# What does a SLAP domain-containing protein ask of a nanobody?

The target is a SLAP domain-containing protein from Bacillales, possibly a single domain of it.

Target sequence: MQKLQYEPAWDKAISAQDRLLIEQVFQQTKEQDKRISCCLIRTAINHKQQKLIITLIHNRTDQQLKFRNTEISIITETEKITQNFTIDALQIPPFCSMPWTFIFDESIDFQFTEIKQIDIEI

The target's site combines a strand running from Leu40 to Ile45, including the charged Arg42, with helical residues such as Gln17, Asp18, Leu20, Leu21, Gln24 and Phe112.

Starting nanobody: EVQLVESGGGLVQPGGSLTLSCAASGFTFDSYEDAWYRQAPGKKRELVAGITDVGITFYMDSVKGRFTISRDNAKNSVYLQMNSLRAEDTAVYYCAREELGPGPGLFTRRSWGQGTLVTVSS

In silico complex, binder last:
């Protein structure tokens, strides 16, 4: 029922190594009670010192999930970091999971290893 | 630039175990993903197992349940525990580090070790 899909630019660009990684995270996390969830896959820092959070997003609802001024929260042991996103290219069909990278501002100071949860406020 | 040095290969009987080690040194610009690849005679190099910067592991199907990848960040080292070895696991094993740029398909640099030979034979 739940299906893994890639946004077209992701599908063109993704390495074989990352494709295997995402497929296995999908198989491990596709069946859960929460209707919309976001799984951490890996992180990176770009040349502007912005934190990139690479995730797998599960839409387990019967409605398309869109990102317009949508709050994404990073939950650590000690703090909650939030940023709002509008991403026209990210539209997740019903019962589909899609990987996506969220870019957080360089002024935010948390360690990637402290991340416990990523929340999408819909 | 990162330097990778593998060790721990050798001759082992079917059903036996080996632990491969990969010591990393030098400069890493961005976040990274470590992996083990292998290449058997006459075959293409294939991904065996990988581990992300946040500890998510992934494996090719034929080694799942028998091999375990791990990383010790304090020692900047990656390990591959190989159990229940079979003749078809005979290959040169390579440690690889992919330094990650922002987003999928953006420039990355993959560094390779020189390889360590694993021979599974009675």
């Amino acid at each position: 029922m739940q299906k893994l899909q890639y946004e077209p630019a992701w599908d063109k660009a993704i390495s074989a190594q990352d494709r295997l990684l995402i497929e296995q995270v999908f198989q491990q996390t596709k069946e859960q009670d929460k209707r919309i969830s976001c799984c951490l896959i890996r992180t990176a820092i770009n040349h502007k010192q912005q934190k990139l959070i690479i995730t797998l997003i599960h839409n387990r609802t019967d409605q398309q999930l869109k990102f317009r001024n949508t709050e994404i929260s990073i939950i650590t042991e000690t703090e909650k970091i939030t940023q709002n996103f509008t991403i026209d290219a990210l539209q997740i069909p019903p019962f589909c999971s899609m990987p996506w990278t969220f870019i957080f501002d360089e002024s935010i100071d948390f360690q990637f290893t402290e991340i416990k949860q990523i929340d999408i406020e819909i | 630039e990162v330097q990778l040095v593998e060790s721990g290969g050798g001759l082992v009987q079917p059903g036996g175990s080996l632990t491969l080690s990969c010591a990393a040194s030098g400069f890493t610009f961005d976040s990274y993903e470590d992996a083990w690849y292998r290449q058997a005679p006459g075959k293409k190099r294939e991904l065996v197992a990988g581990i992300t910067d946040v500890g998510i592991t992934f494996y090719m199907d034929s080694v799942k349940g028998r091999f375990t990848i791990s990383r010790d960040n304090a020692k900047n080292s990656v390990y591959l525990q190989m159990n229940s070895l079979r003749a078809e696991d005979t290959a040169v094993y390579y440690c690889a580090r992919e330094e990650l740029g922002p987003g999928p398909g953006l420039f990355t640099r993959r560094s390779w070790g020189q390889g360590t030979l694993v021979t599974v034979s009675s």

All structures here are modelled, and every verdict on binding is a prediction rather than a measurement. Each round makes substitutions in the parent, the best nanobody so far. Numbering is sequential along each chain, and residues belong to the binder unless marked as the target's.

## Round 1: Thr57→His/Phe58→Trp

Q: For binding, is Thr57→His/Phe58→Trp an upgrade or a downgrade?

A: A predicted downgrade, so the parent stays. In CDR2, Thr57 grazes target Gln24, while Phe58 rests against target Gln17, Leu20 and Leu21. The larger rings may not fit, but the variant has no reliable pose to inspect.

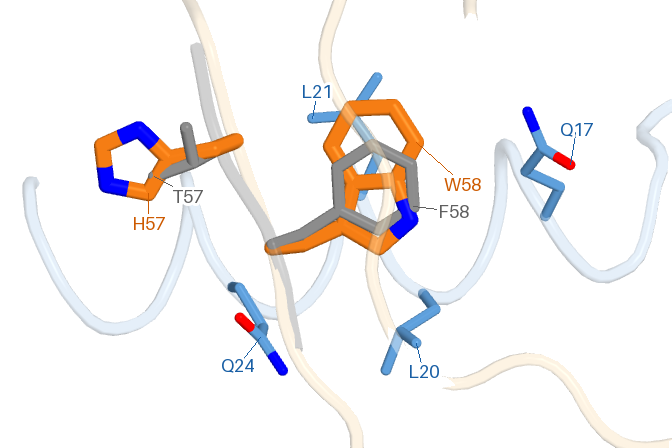
Thr57→His/Phe58→Trp overlaid on the parent's pose, with old side chains gray, new ones orange, and target Gln17, Leu20, Leu21 and Gln24 blue. These views use one predicted model apiece and draw its polar contacts as dashes; a bond that most other predictions lack is treated as absent in the text.

## Round 2: Asp53→Trp/Pro104→Trp

Q: Could Asp53→Trp/Pro104→Trp weaken the interaction?

A: Yes, that is the prediction, and neither is kept. Asp53 in CDR2 hydrogen-bonds to target Thr43, and Pro104 in CDR3 brushes target Ala13. Tryptophan might disrupt those bonds, though the variant cannot be placed confidently.

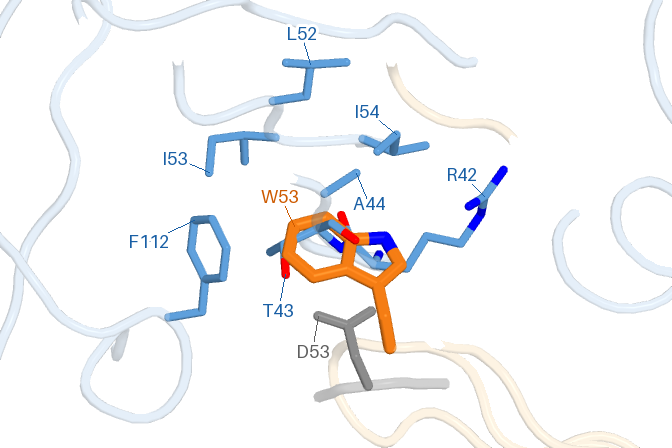
Asp53→Trp overlaid on the parent's pose, near target Arg42, Thr43 and Phe112.

## Round 3: Ser31→Tyr/Thr57→Lys

Q: How does Ser31→Tyr/Thr57→Lys compare with the parent?

A: It is expected to underperform, and is dropped. Ser31 in CDR1 touches target Ala44, and Thr57 lies at the interface's edge. Without a dependable pose, we cannot blame either substitution.

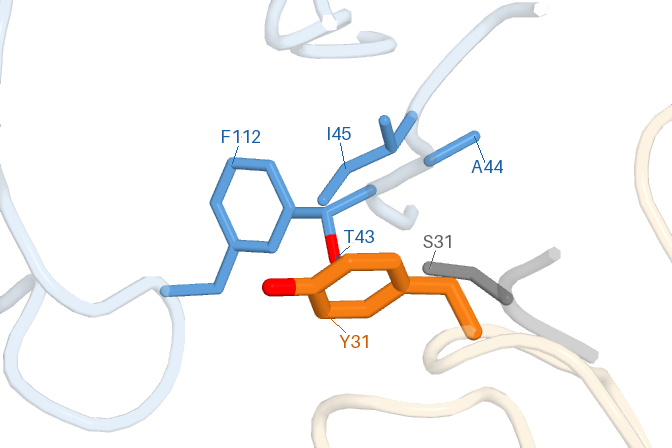
Ser31→Tyr beside target Ala44, Ile45 and Phe112.

## Round 4: Glu33→Gly/Leu100→Pro

Q: Would the nanobody bind better or worse after Glu33→Gly/Leu100→Pro?

A: Better, by prediction, and this becomes the parent. Glycine in CDR1 gives up a salt bridge to target Arg42 and a hydrogen bond to target Gln17, but removes a negative charge near target Asp18. In CDR3, position 100 shifts from target Arg42 to target Thr43 and Ala44. Less repulsion, a stiffer loop, or both may be responsible.

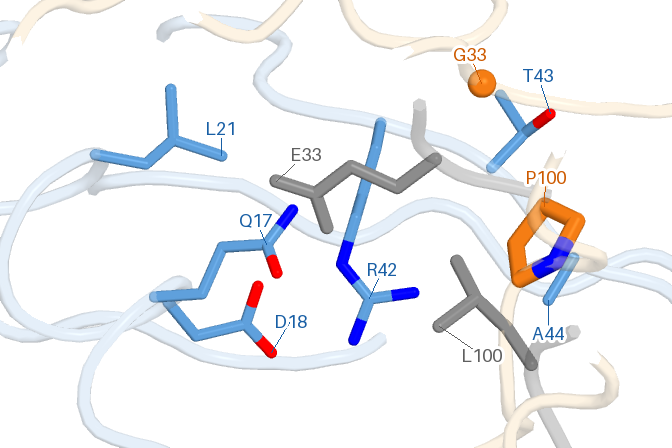
Glu33→Gly/Leu100→Pro with target Gln17, Asp18, Arg42, Thr43 and Ala44.

## Round 5: Thr52→Phe/Pro100→Trp

Q: Is Thr52→Phe/Pro100→Trp a step up or down?

A: A large predicted step down, so the parent stands. Thr52 in CDR2 sits against target Leu21 and Arg42 and hydrogen-bonds to the backbone of target Ile41. No trustworthy pose emerges, but phenylalanine lacks the hydroxyl, and either ring could crowd the strand.

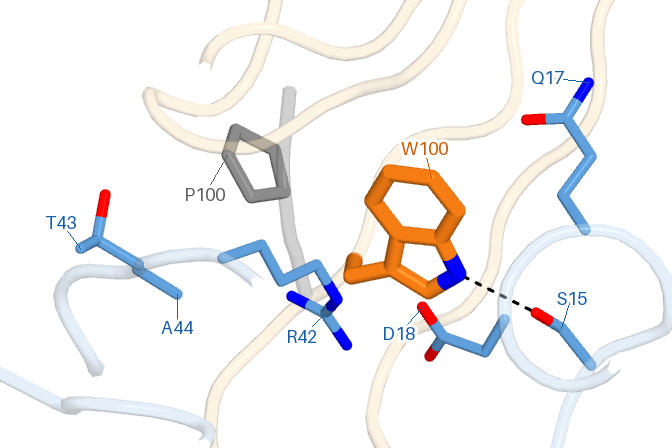
Pro100→Trp near target Arg42, Thr43 and Ala44.

## Round 6: Asp53→Asn/Phe58→Tyr

Q: Might Asp53→Asn/Phe58→Tyr loosen binding?

A: Unlikely; modelled binding strengthens, and both carry forward. Asn53 keeps the hydrogen bonds to target Thr43 without carrying a charge. Tyr58 loses contact with target Leu20 but adds a hydrogen bond to target Gln17. Either could supply the gain.

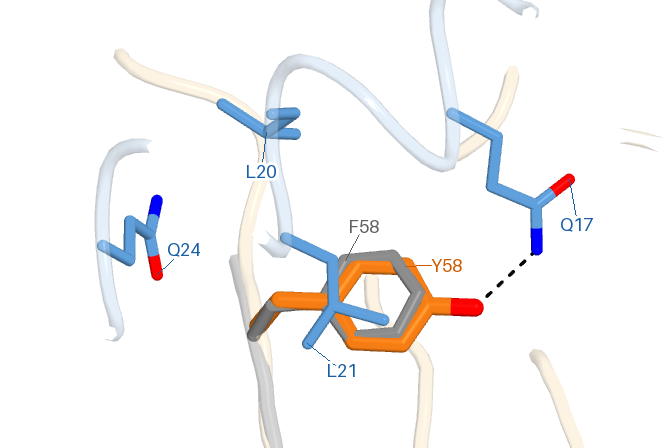
Phe58→Tyr among target Gln17, Leu20 and Leu21.

## Round 7: Ser31→Tyr/Gly33→Glu

Q: How does Ser31→Tyr/Gly33→Glu fare against the parent?

A: It is predicted to outperform the parent, and replaces it. Tyr31 reaches target Ile45 as well as target Phe112, a hydrophobic pair suited to a ring, and Glu33 restores the salt bridge to target Arg42. Tyr31 also appears in round 3, so a losing pair need not condemn both members.

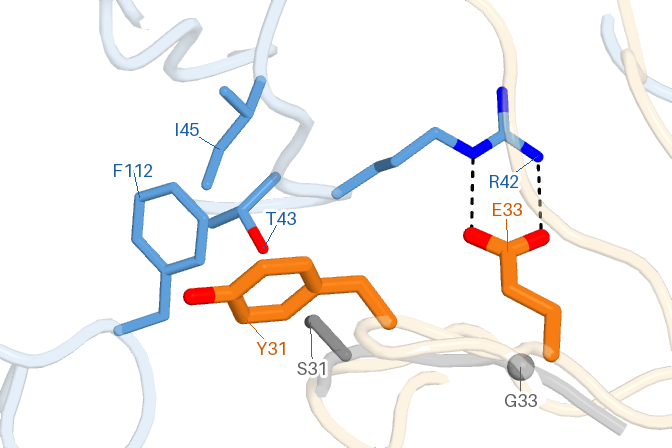
Ser31→Tyr/Gly33→Glu with target Arg42, Ile45 and Phe112.

## Round 8: Asn53→Gln/Tyr59→Gln

Q: Is binding better or worse after Asn53→Gln/Tyr59→Gln?

A: Far worse, as computed, and both are discarded. Glutamine's extra carbon may misalign the bonds to target Thr43, while losing the ring at 59 may unsettle the CDR2 backbone that bonds to target Gln24. With no credible pose, both ideas are guesses.

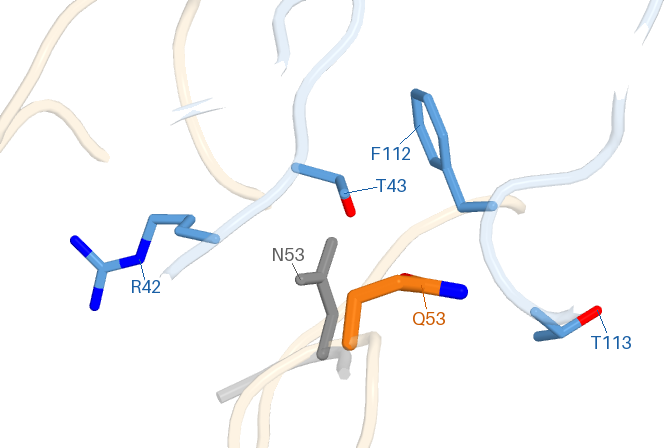
Asn53→Gln near target Arg42, Thr43 and Phe112.

## Round 9: Val54→Ile/Pro100→Ile

Q: Does Val54→Ile/Pro100→Ile upgrade or downgrade the binder?

A: The prediction is a steep downgrade, leaving the parent unchanged. Ile54 in CDR2 retains target Leu40 and Ile41 and adds target Arg42, which position 100 leaves for target Ala44. Contacts also appear elsewhere, so they do not explain the loss.

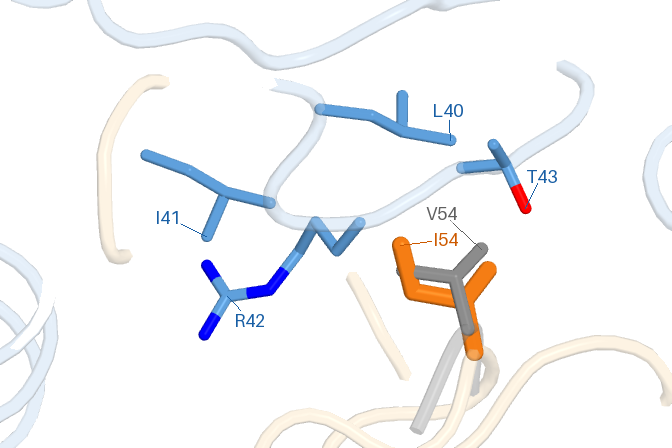
Val54→Ile against target Leu40, Ile41 and Arg42.

## Round 10: Tyr59→Val/Gly105→Glu

Q: Could Tyr59→Val/Gly105→Glu cost affinity?

A: Yes, predicted affinity falls, and we keep the parent. Val59 preserves the backbone bond to target Gln24, although Lys64 loses touch with that residue. In CDR3, Glu105 forfeits glycine's backbone bond to target Asp18, perhaps because the two acids repel.

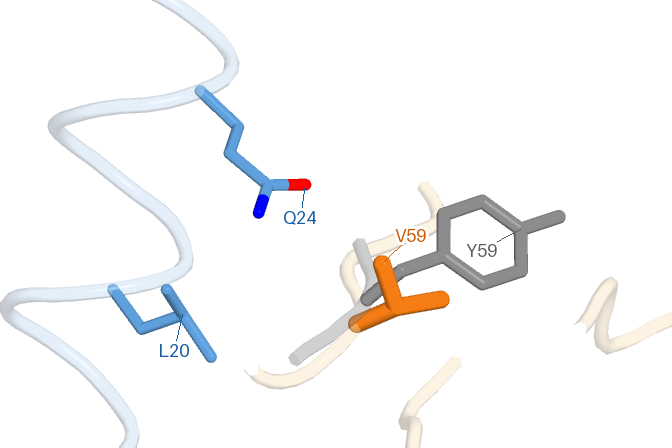
Tyr59→Val near target Leu20 and Gln24.

## Round 11: Glu33→Asp/Tyr59→Phe

Q: Where does Glu33→Asp/Tyr59→Phe rank against the parent?

A: Above it in predicted binding, making it the new parent. The shorter Asp33 still pairs with target Arg42, and Phe59 keeps the backbone bond to target Gln24. Lys64 and Phe107 lose contacts with target Gln24 and Gln17, respectively, so the gain has no evident source.

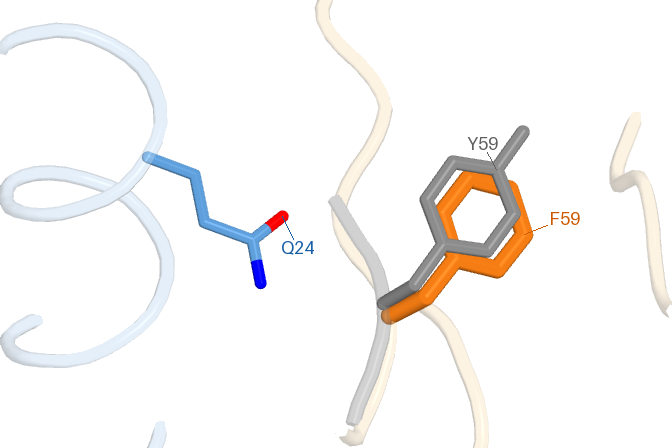
Tyr59→Phe beside target Gln24.

## Round 12: Tyr31→Val/Tyr58→Leu

Q: Would Tyr31→Val/Tyr58→Leu bind better or worse?

A: Worse in the model, so both tyrosines stay. Val31 still meets target Ile45 and Phe112, and Leu58 meets target Leu20 and Leu21, as the parent's Tyr58 does. Aromatic rings may cover these patches more fully.

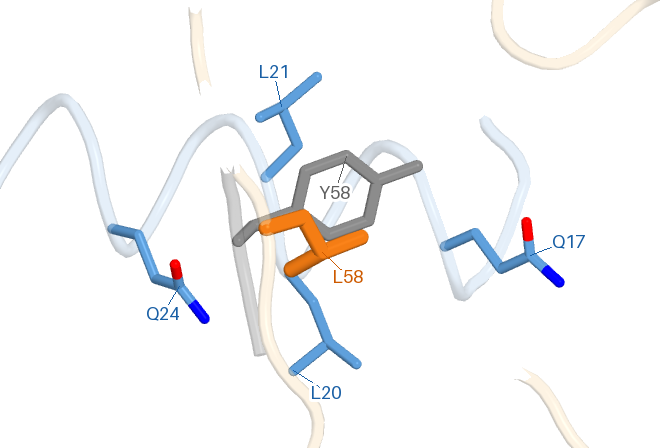
Tyr58→Leu against target Leu20 and Leu21.

## Round 13: Val54→Leu/Pro104→Gly

Q: Is Val54→Leu/Pro104→Gly an upgrade or a downgrade?

A: A large computed downgrade, and it is set aside. Leu54 trades target Ile41 and Thr43 for target Arg42, and Thr52 loses its bond to the strand. Gly104 gives up proline's contact with target Trp10. A displaced CDR2 and a floppier CDR3 are both plausible causes.

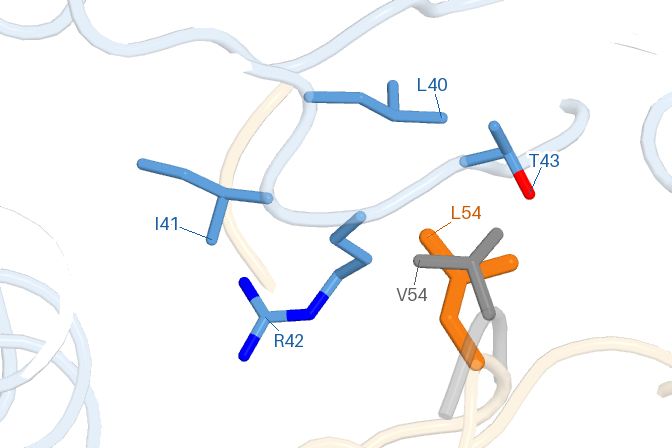
Val54→Leu along target Leu40, Ile41, Arg42 and Thr43.

## Round 14: Asn53→Asp/Tyr58→Phe

Q: Could Asn53→Asp/Tyr58→Phe weaken the interaction?

A: Yes, predicted binding drops sharply, and the parent holds. Asp53 keeps the bonds to target Thr43, while Phe58 retains target Leu21 but loses target Leu20. That hardly explains so large a drop, but this reversal agrees with round 6.

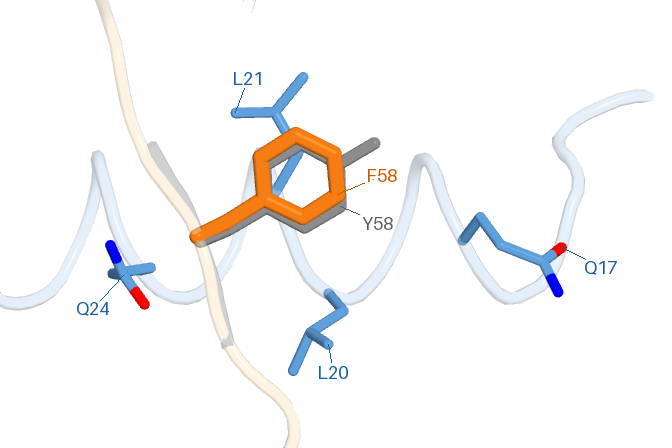
Tyr58→Phe near target Gln17, Leu20 and Leu21.

## Round 15: Phe59→Tyr/Leu106→Met

Q: How does Phe59→Tyr/Leu106→Met measure up?

A: It is expected to roughly match the parent, which stays. Position 59 bonds to target Gln24 through its backbone with either ring. Met106 in CDR3 leaves target Ala13 and only skims target Asp18, suggesting some tolerance here.

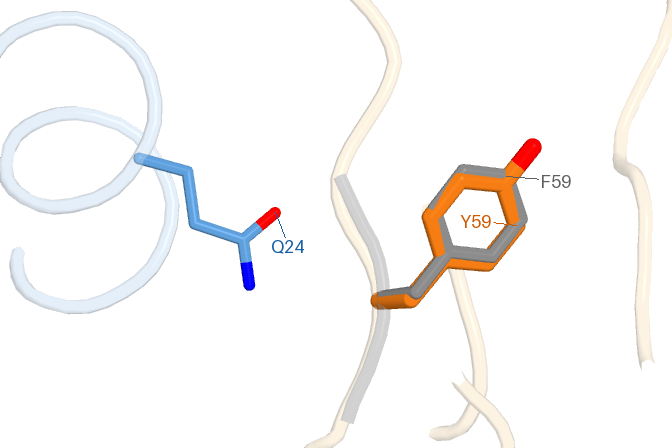
Phe59→Tyr beside target Gln24.

## Round 16: Phe59→Leu/Pro100→Leu

Q: Does binding get better or worse with Phe59→Leu/Pro100→Leu?

A: Much worse, by prediction, so neither is adopted. Leu59 keeps the backbone bond, while Leu100 holds target Ala44 but loses target Arg42. Proline may shape CDR3 for this strand, though the missing ring at 59 could also matter.

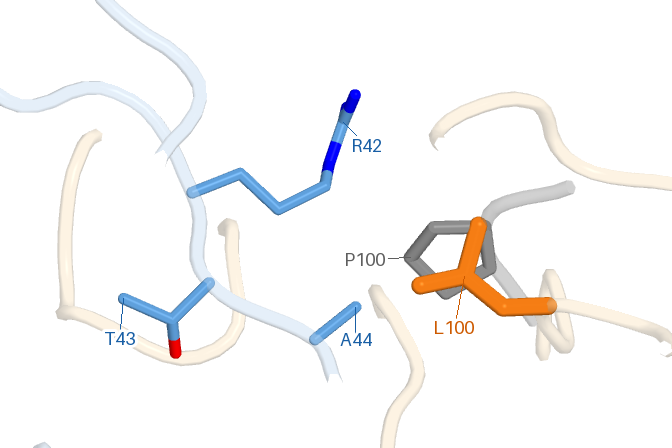
Pro100→Leu near target Arg42, Thr43 and Ala44.

## Round 17: Asn53→Asp/Pro100→Leu

Q: Is Asn53→Asp/Pro100→Leu a move up or down?

A: Far down in predicted binding, and the parent remains. Asn53 and Pro100 together engage target Arg42, Thr43 and Ala44. Changing both may loosen that hold, but the variant's pose is too uncertain to tell.

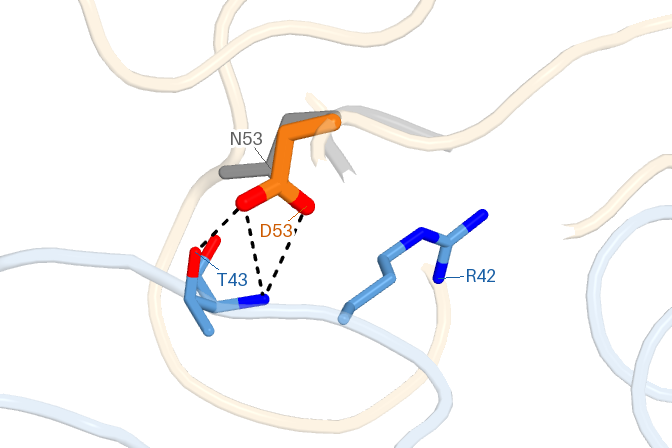
Asn53→Asp beside target Arg42 and Thr43.

## Round 18: Tyr31→Trp/Thr52→Ile

Q: Might Tyr31→Trp/Thr52→Ile weaken binding?

A: Yes, severely according to the prediction, and it is rejected. Isoleucine has no hydroxyl to offer target Ile41, and tryptophan may be too bulky beside target Ile45 and Phe112. There is no convincing pose to test either idea.

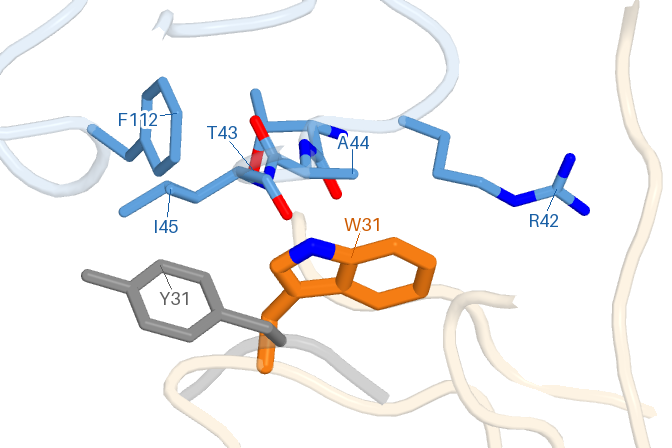
Tyr31→Trp overlaid on the parent's pose, near target Ile45 and Phe112.

## What does this target want?

The best design comes from round 11 and carries Ser31→Tyr/Glu33→Asp/Asp53→Asn/Phe58→Tyr/Tyr59→Phe/Leu100→Pro. It is predicted to bind far better than the start, with moderate confidence in its interface.

Final sequence: EVQLVESGGGLVQPGGSLTLSCAASGFTFDYYDDAWYRQAPGKKRELVAGITNVGITYFMDSVKGRFTISRDNAKNSVYLQMNSLRAEDTAVYYCAREEPGPGPGLFTRRSWGQGTLVTVSS

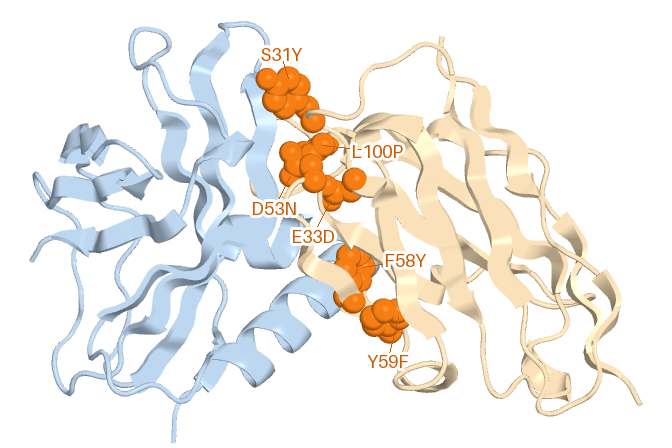
The final complex, with the target pale blue, the binder pale orange, and side chains that differ from the start as orange spheres.

Because substitutions come in pairs, each position's preference is an inference. Along the target's strand, the predictions favor compact residues: Thr52 and a neutral Asn53 for hydrogen bonds, Val54 and Pro100 for packing, and an acid at 33, aspartate in the best design, facing target Arg42.

On the hydrophobic patches they favor tyrosines, with Tyr31 over target Ile45 and Phe112, and Tyr58 over target Leu20 and Leu21. Position 59 bonds through its backbone, yet fares best when aromatic. Ile56 bridges target Leu21 and Ile41, and framework Tyr37 and Leu47 meet target Gln17, though none of these three is varied.

The predictions disfavor enlarging 52, 53, 54 or 57, replacing Pro100, and putting an acid at 105 near target Asp18.